# Side-chain changes in a minibinder against RsmD

The target is 16S rRNA (guanine(966)-N(2))-methyltransferase RsmD from Eubacteriales.

Target sequence: MRIIAGCWKGRNLVSLKGSSTRPTYDRIKEAMFNILQGYIPDSLVLDLFAGTGNLGLEALSRGCKKVVFVEKNPRAVRVLNKNRSNLGCLNQSHVICDDVFRVIRYLSGKERFDLIFADPPYDKGLEILVLNAIAENDILQPQGIIVLEHSSKVDQPDEVENIKKIQTRKYGSTSISFFRKSRSDDNI

Starting binder sequence: PLYSDIFINKKGEAFYLSVDEEGKPSLEKIKSLEEVPILIYNDNDTDEQVDEDIEAFEKYKKEVE

Co-folded model of the target and the binder:
């Protein structure tokens, strides 16, 4: 995988050994960030299920302020840290090597994010659980956006608590759904 | 060398692993992410060194559970 745009455009990212690559994912990432482009500069980013940092590092390259990466697998964290070191962004990012739901609870009352990426493993029902956890722990800024990657075969709900789906983009078997906080006054 | 950015114990407390000048590791409890120093990672480690570091990290995590 590689950085598509920004100050690290064209830089290759180290992958976890034995992981498969998706040849079309660069196109999906490009389309995703074209939609997000006005939201990236100076944003605080949370990258849930970060893997080796593909999404959060792209956001840094495009001018976000800081990324918090969450990845449970310590081997993936070693590769993520290698990528952070190679790109020179150790001072613009933190890595939490733990379970996503434990980390979301920790962040409650401590941090709010302008942009939250979530790429949970498919077929485990984690998508709705992640959306609920984000809403319940109030870690999304009022104008913030959640970017959820999921299987195209599984529609995501229009609303979870105070978080509404604003659009879905389908890229073959992969879909990207975008969510933001409901405006409380809009539904009185 | 063992490097961990941050982890959470069962009580919801956050820690990172630091190494002093003598090479002795210690667990540092933090109240915010901004308390974590910038860690330098060695990207020349072998697979065996990485495996050993991961095993040591898991051992230290159990000490604060």

Every structure and binding effect here is computed, so treat each as a plausible guess rather than a measurement.

## The binder's strands and helix

Round 1 makes N9D and G12N in the binder's strands, where N9 grazes target R102 and G12 grazes target Y106. With these changes, predicted affinity slips, and the starting design remains the parent sequence. No reliable complex emerges, so the contacts offer no explanation.

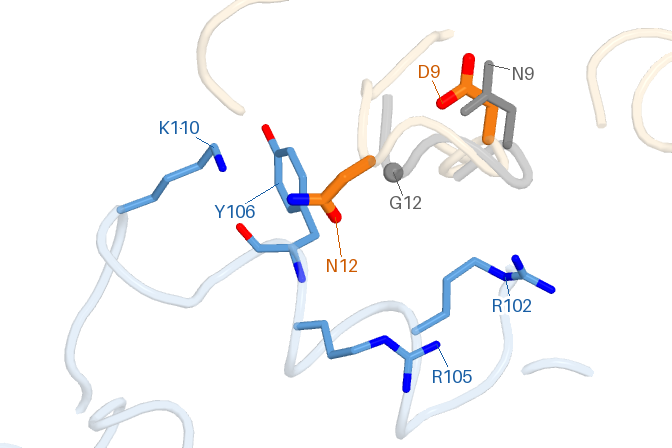
G12N and N9D near target R102 and Y106, with old side chains in gray, new ones in orange and target residues in blue. Here and below, any dashes link polar atoms that lie close in one sampled model; the text follows the consensus of the predictions, so the two can differ.

Round 2 combines F7W, Y41R and D51W. Binder F7 brushes target C97 and D98, Y41 rests on target N81, and D51 forms a salt bridge with target R75. Modelled against the target, the variant shows a large loss in affinity. Its placement is uncertain, and added bulk, the missing acid or a new positive charge near a basic surface could each contribute.

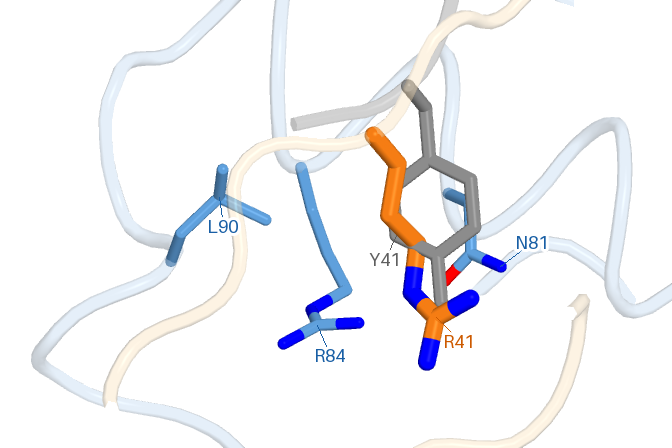
Y41R beside target N81, R84 and L90.

Round 3 brings N42S, I54P and E58Q. In the binder's helix, I54 lies against target P74 and R75, while E58 skims target P74; loop residue N42 just reaches target R78. This form is predicted to bind worse than the parent sequence. It has no convincing pose. Proline, which lacks the amide hydrogen a helix needs, is a reasonable suspect.

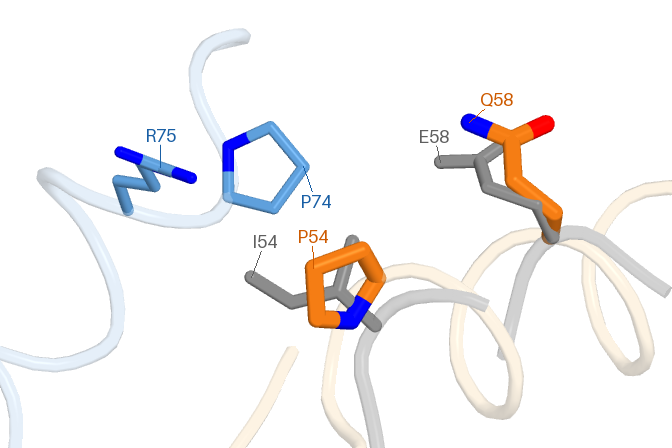
I54P and E58Q opposite target P74 and R75.

## The target's sheet face and the surface around N81

Round 4 makes L33F in a binder loop, where leucine covers V68, H94 and I96 of the target's sheet. The prediction flags L33F as possibly neutral for affinity, and it is not kept. The ring holds target V68 and H94, trades I96 for Y106 and L107, and the residue adds a backbone hydrogen bond to H94. Binder Y3 gains contacts with target R78 and N81, but binder I6 and I8 lose backbone bonds to target V95, C97 and D98, so gains and losses may cancel.

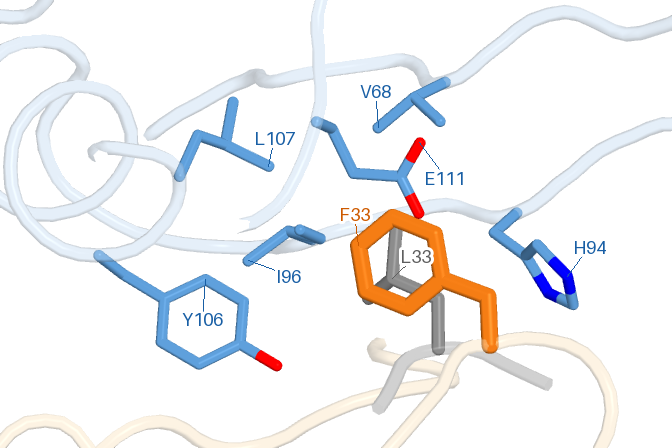
L33F among target V68, H94, I96, Y106 and L107.

Round 5 pairs Y41F, at the contact with target N81, and I54P, at the contact with target P74 and R75. Where both are made, expected affinity falls. The binding mode is unresolved. Both variants carrying P54 lose ground, which fits a disturbed helix without isolating it.

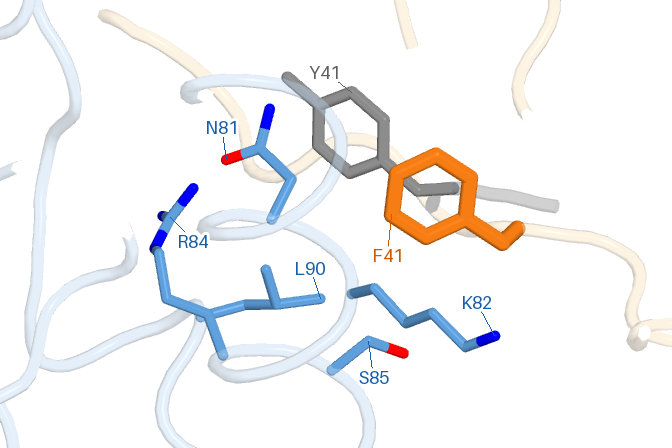
Y41F laid onto the parent's pose, near target N81, S85 and L90.

Round 6 makes L39I at a binder loop position that only brushes target L90. The variant shows essentially no change in computed affinity and is set aside. Isoleucine touches L90 just as lightly, probably too lightly for its branching to matter.

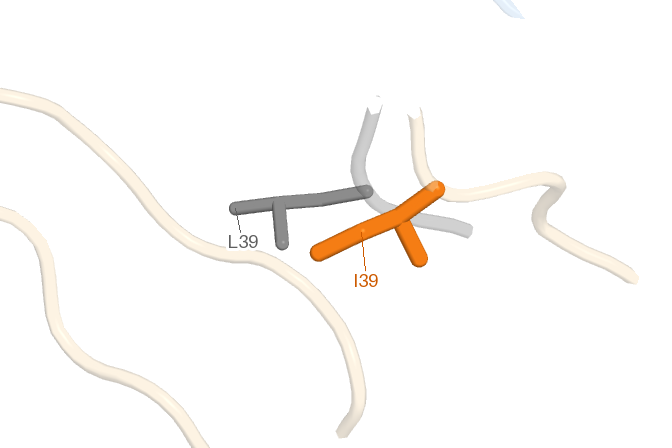
L39I, with no target residue close enough to draw.

Round 7 combines A14M, on the second strand against target Y106, with D51S, at the salt bridge to target R75. This form is predicted to perform on a par with the parent sequence, which stays. M14 reaches target I96 as well as Y106, and S51 hydrogen-bonds to R75. Other contacts appear, while binder I6 loses its backbone bond to target V95. Extra packing may offset the weaker polar links.

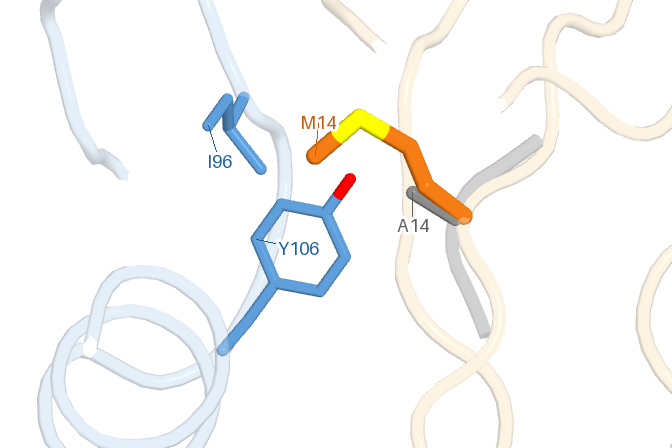
A14M beside target I96 and Y106.

Round 8 makes A14M, L33T and Y41L, whose original residues touch target Y106, the V68/H94/I96 patch and N81, respectively. The prediction flags a possible large loss of affinity. No dependable pose results, but small, polar threonine would plausibly cover that patch poorly.

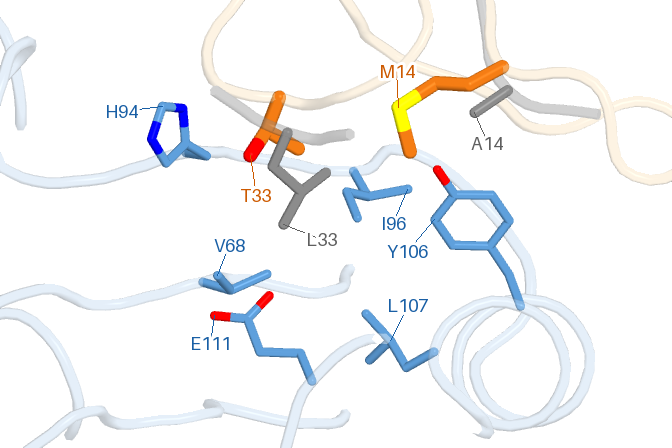
L33T and A14M near target V68, H94, I96 and Y106.

Round 9 makes L33R alone, again replacing the leucine over target V68, H94 and I96. With arginine there, predicted affinity drops sharply. The binder cannot be placed confidently, and the likely cost is putting a charge on a largely nonpolar surface.

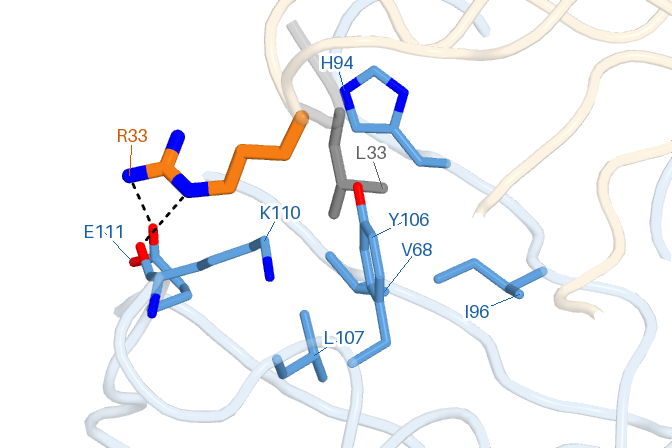
L33R facing target V68, H94, I96 and L107.

Round 10 combines K10F, Y41H and D47Q. Binder K10 grazes target R102, Y41 sits on target N81, and D47 pairs with target K17. The computed result is a large loss in affinity. Glutamine cannot keep the salt bridge, but without a trustworthy complex the loss cannot be assigned to any one change.

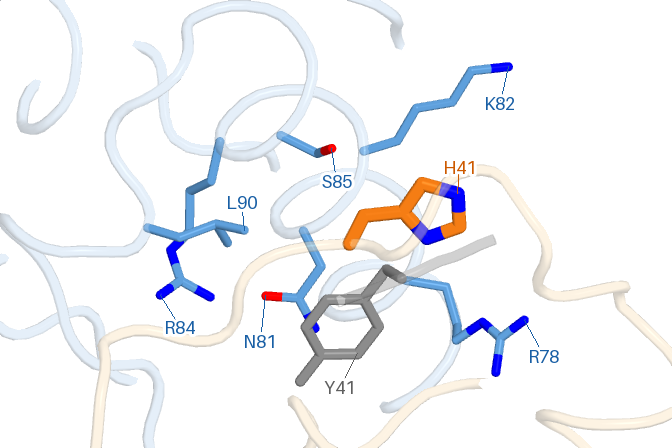
Y41H laid onto the parent's pose, near target N81, S85 and L90.

Round 11 makes I40P and Y41L in a binder loop. I40 has no lasting target contact, while Y41 leans on target N81. This form is predicted to outperform the parent sequence, and both changes carry forward. L41 now spans target N81, S85 and L90, and binder L33 gains a backbone hydrogen bond to target H94. Leucine may fit more closely while proline stiffens the loop, although round 8 shows that Y41L does not guarantee a gain.

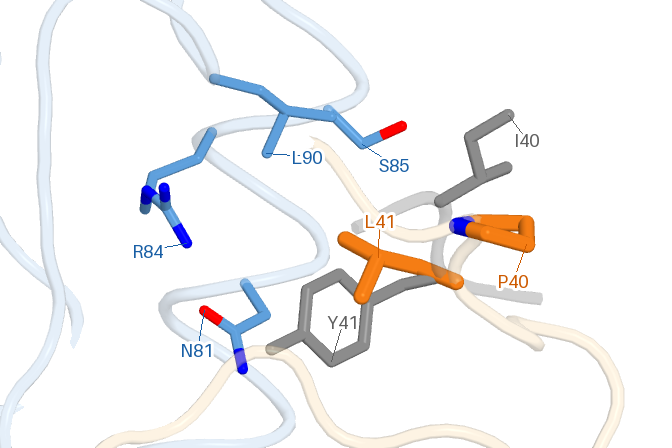
Y41L and I40P near target N81, S85 and L90.

## The strand pairing and its surroundings

Round 12 makes F7A and I8L in the binder's first strand. F7 lightly touches target C97 and D98; I8 nestles against target R102, V103 and Y106, with a backbone hydrogen bond to D98. The pair is flagged for a possible large drop in predicted affinity. No clear pose remains. Both new residues favor strands less than the old ones, which could loosen the pairing with the target's sheet.

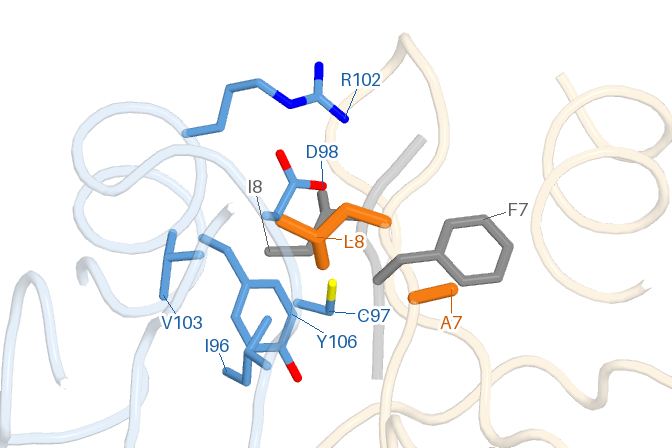
I8L and F7A beside target C97, D98, R102 and Y106.

Round 13 makes E34T. This binder loop glutamate forms a salt bridge with target K66 but also lies near the like-charged target E111. Where the change is made, modelled affinity declines. T34 only grazes target K66 and H94, suggesting that here the lost attraction outweighs any relief from repulsion.

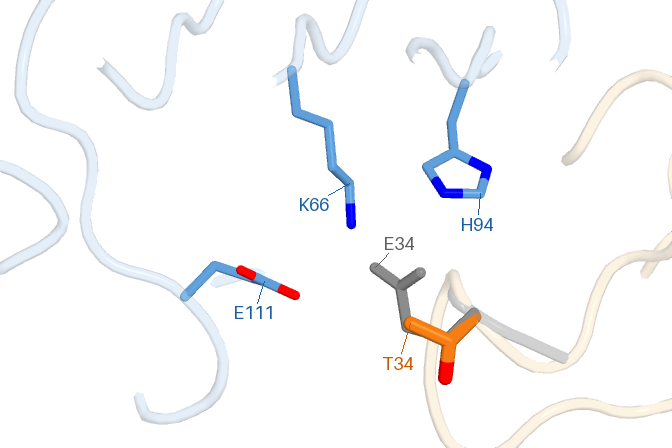
E34T near target K66, H94 and E111.

Round 14 combines Y3M, D5A and D47E. Binder Y3 lies along target R78 and hydrogen-bonds to it, D5 touches target V77 and hydrogen-bonds to N81, and D47 pairs with target K17. The variant shows a gain in predicted affinity and becomes the parent sequence.

M3 spreads over target P74, V77 and R78, while A5 sits lightly by target V77, V95 and C97. E47 bridges to both target K17 and R75. Binder S4 gains a backbone bond to target N81, though L33 loses target I96. Better nonpolar matching and the acid's longer reach may both help.

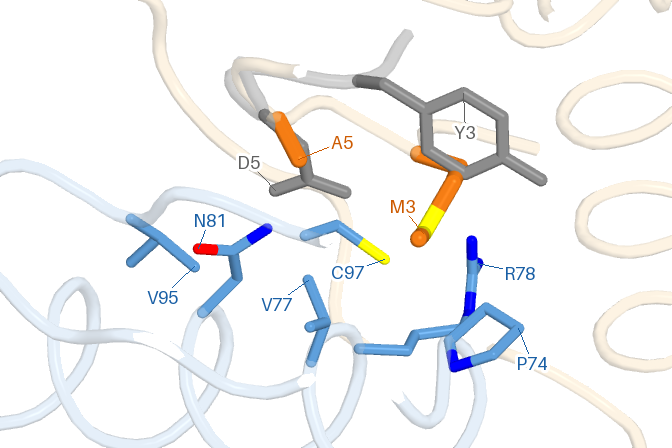
D5A and Y3M near target P74, V77, R78 and N81.

## The second strand and the flanking loops

Round 15 makes L17F on the binder's second strand, where leucine has no persistent contact with the target. This form is predicted to bind far better than the parent sequence, and the change is kept. F17 makes no steady contact either. Elsewhere, binder A5 settles onto target C97, L33 regains target I96, and L41 exchanges packing on target S85 for a backbone hydrogen bond. Binder M3 and E47 lose packing on target V77 and K17, respectively. These shifts hardly explain so large a gain; perhaps the ring steadies the binder's own fold.

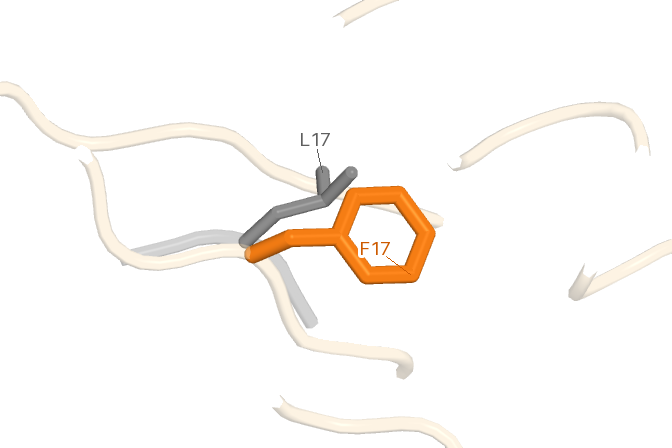
L17F, with no target residue near enough to show.

Round 16 makes L33A and I38A, shortening the binder residues that cover target V68/H94/I96 and L90/N91, respectively. The prediction flags a possible affinity loss. A38 keeps both partners, but A33 holds only target H94. Binder L2 also loses target R78, N81 and K82, despite some new contacts elsewhere. Uncovering the sheet is a likely cause, consistent with the other substitutions at position 33.

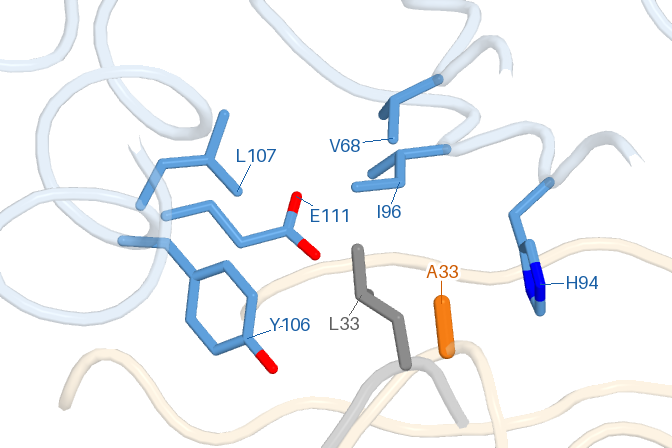
L33A over target V68, H94 and I96.

Round 17 pairs K31R with E34T. Binder K31 skims target Y106, while E34 bridges to target K66, hydrogen-bonds to H94 and lies near E111. With both changes, predicted affinity is preserved, and the parent sequence stays. R31 still only skims Y106, T34 just reaches H94, and binder L33 loses target I96. The contacts do not explain why E34T is tolerated here but not in round 13; both its companion change and the parent differ.

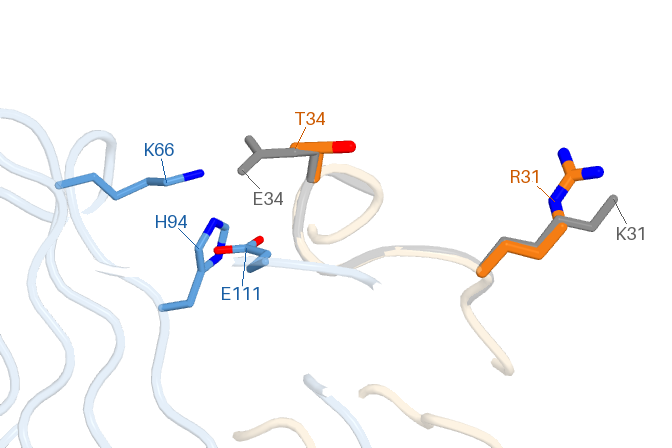
E34T and K31R, with target K66, H94 and E111.

## What this target wants from a binder

The best design is the round 15 variant, which carries Y3M, D5A, L17F, I40P, Y41L and D47E. It is predicted to bind far better than the start, with a confidently modelled interface.

Final sequence: PLMSAIFINKKGEAFYFSVDEEGKPSLEKIKSLEEVPILPLNDNDTEEQVDEDIEAFEKYKKEVE

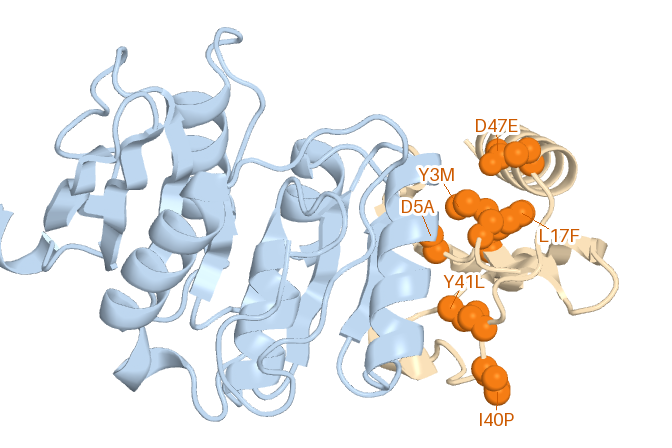
The final complex, with the target in pale blue, the binder in pale orange and side chains that differ from the start as orange spheres.

The predictions favor a binder that extends the target's sheet, with I6 pairing backbone to backbone with target V95 and C97, and I8 lying against target R102 and Y106. Binder position 33 needs a sizeable hydrophobic side chain over target V68 and H94, and leucine and phenylalanine serve about equally.

Along the target helix from P74 to S85 and the following loop, the favored design uses nonpolar residues: L2, M3, I38, L41, V50 and I54. Its acids meet the target's basic residues, D43 and D45 with R78, D43 with K82, D51 with R75, E34 with K66, and E65 with R102. The pairs made by binder D51 and E34 appear dispensable in some combinations. Away from the interface, the predictions favor phenylalanine at binder position 17, and proline at 40 together with leucine at 41.

The clearest thing to avoid is arginine at binder position 33. On the weaker evidence of combined changes, the predictions also disfavor small or polar residues there, proline at helix position 54, and replacing F7 and I8 with poorer strand formers.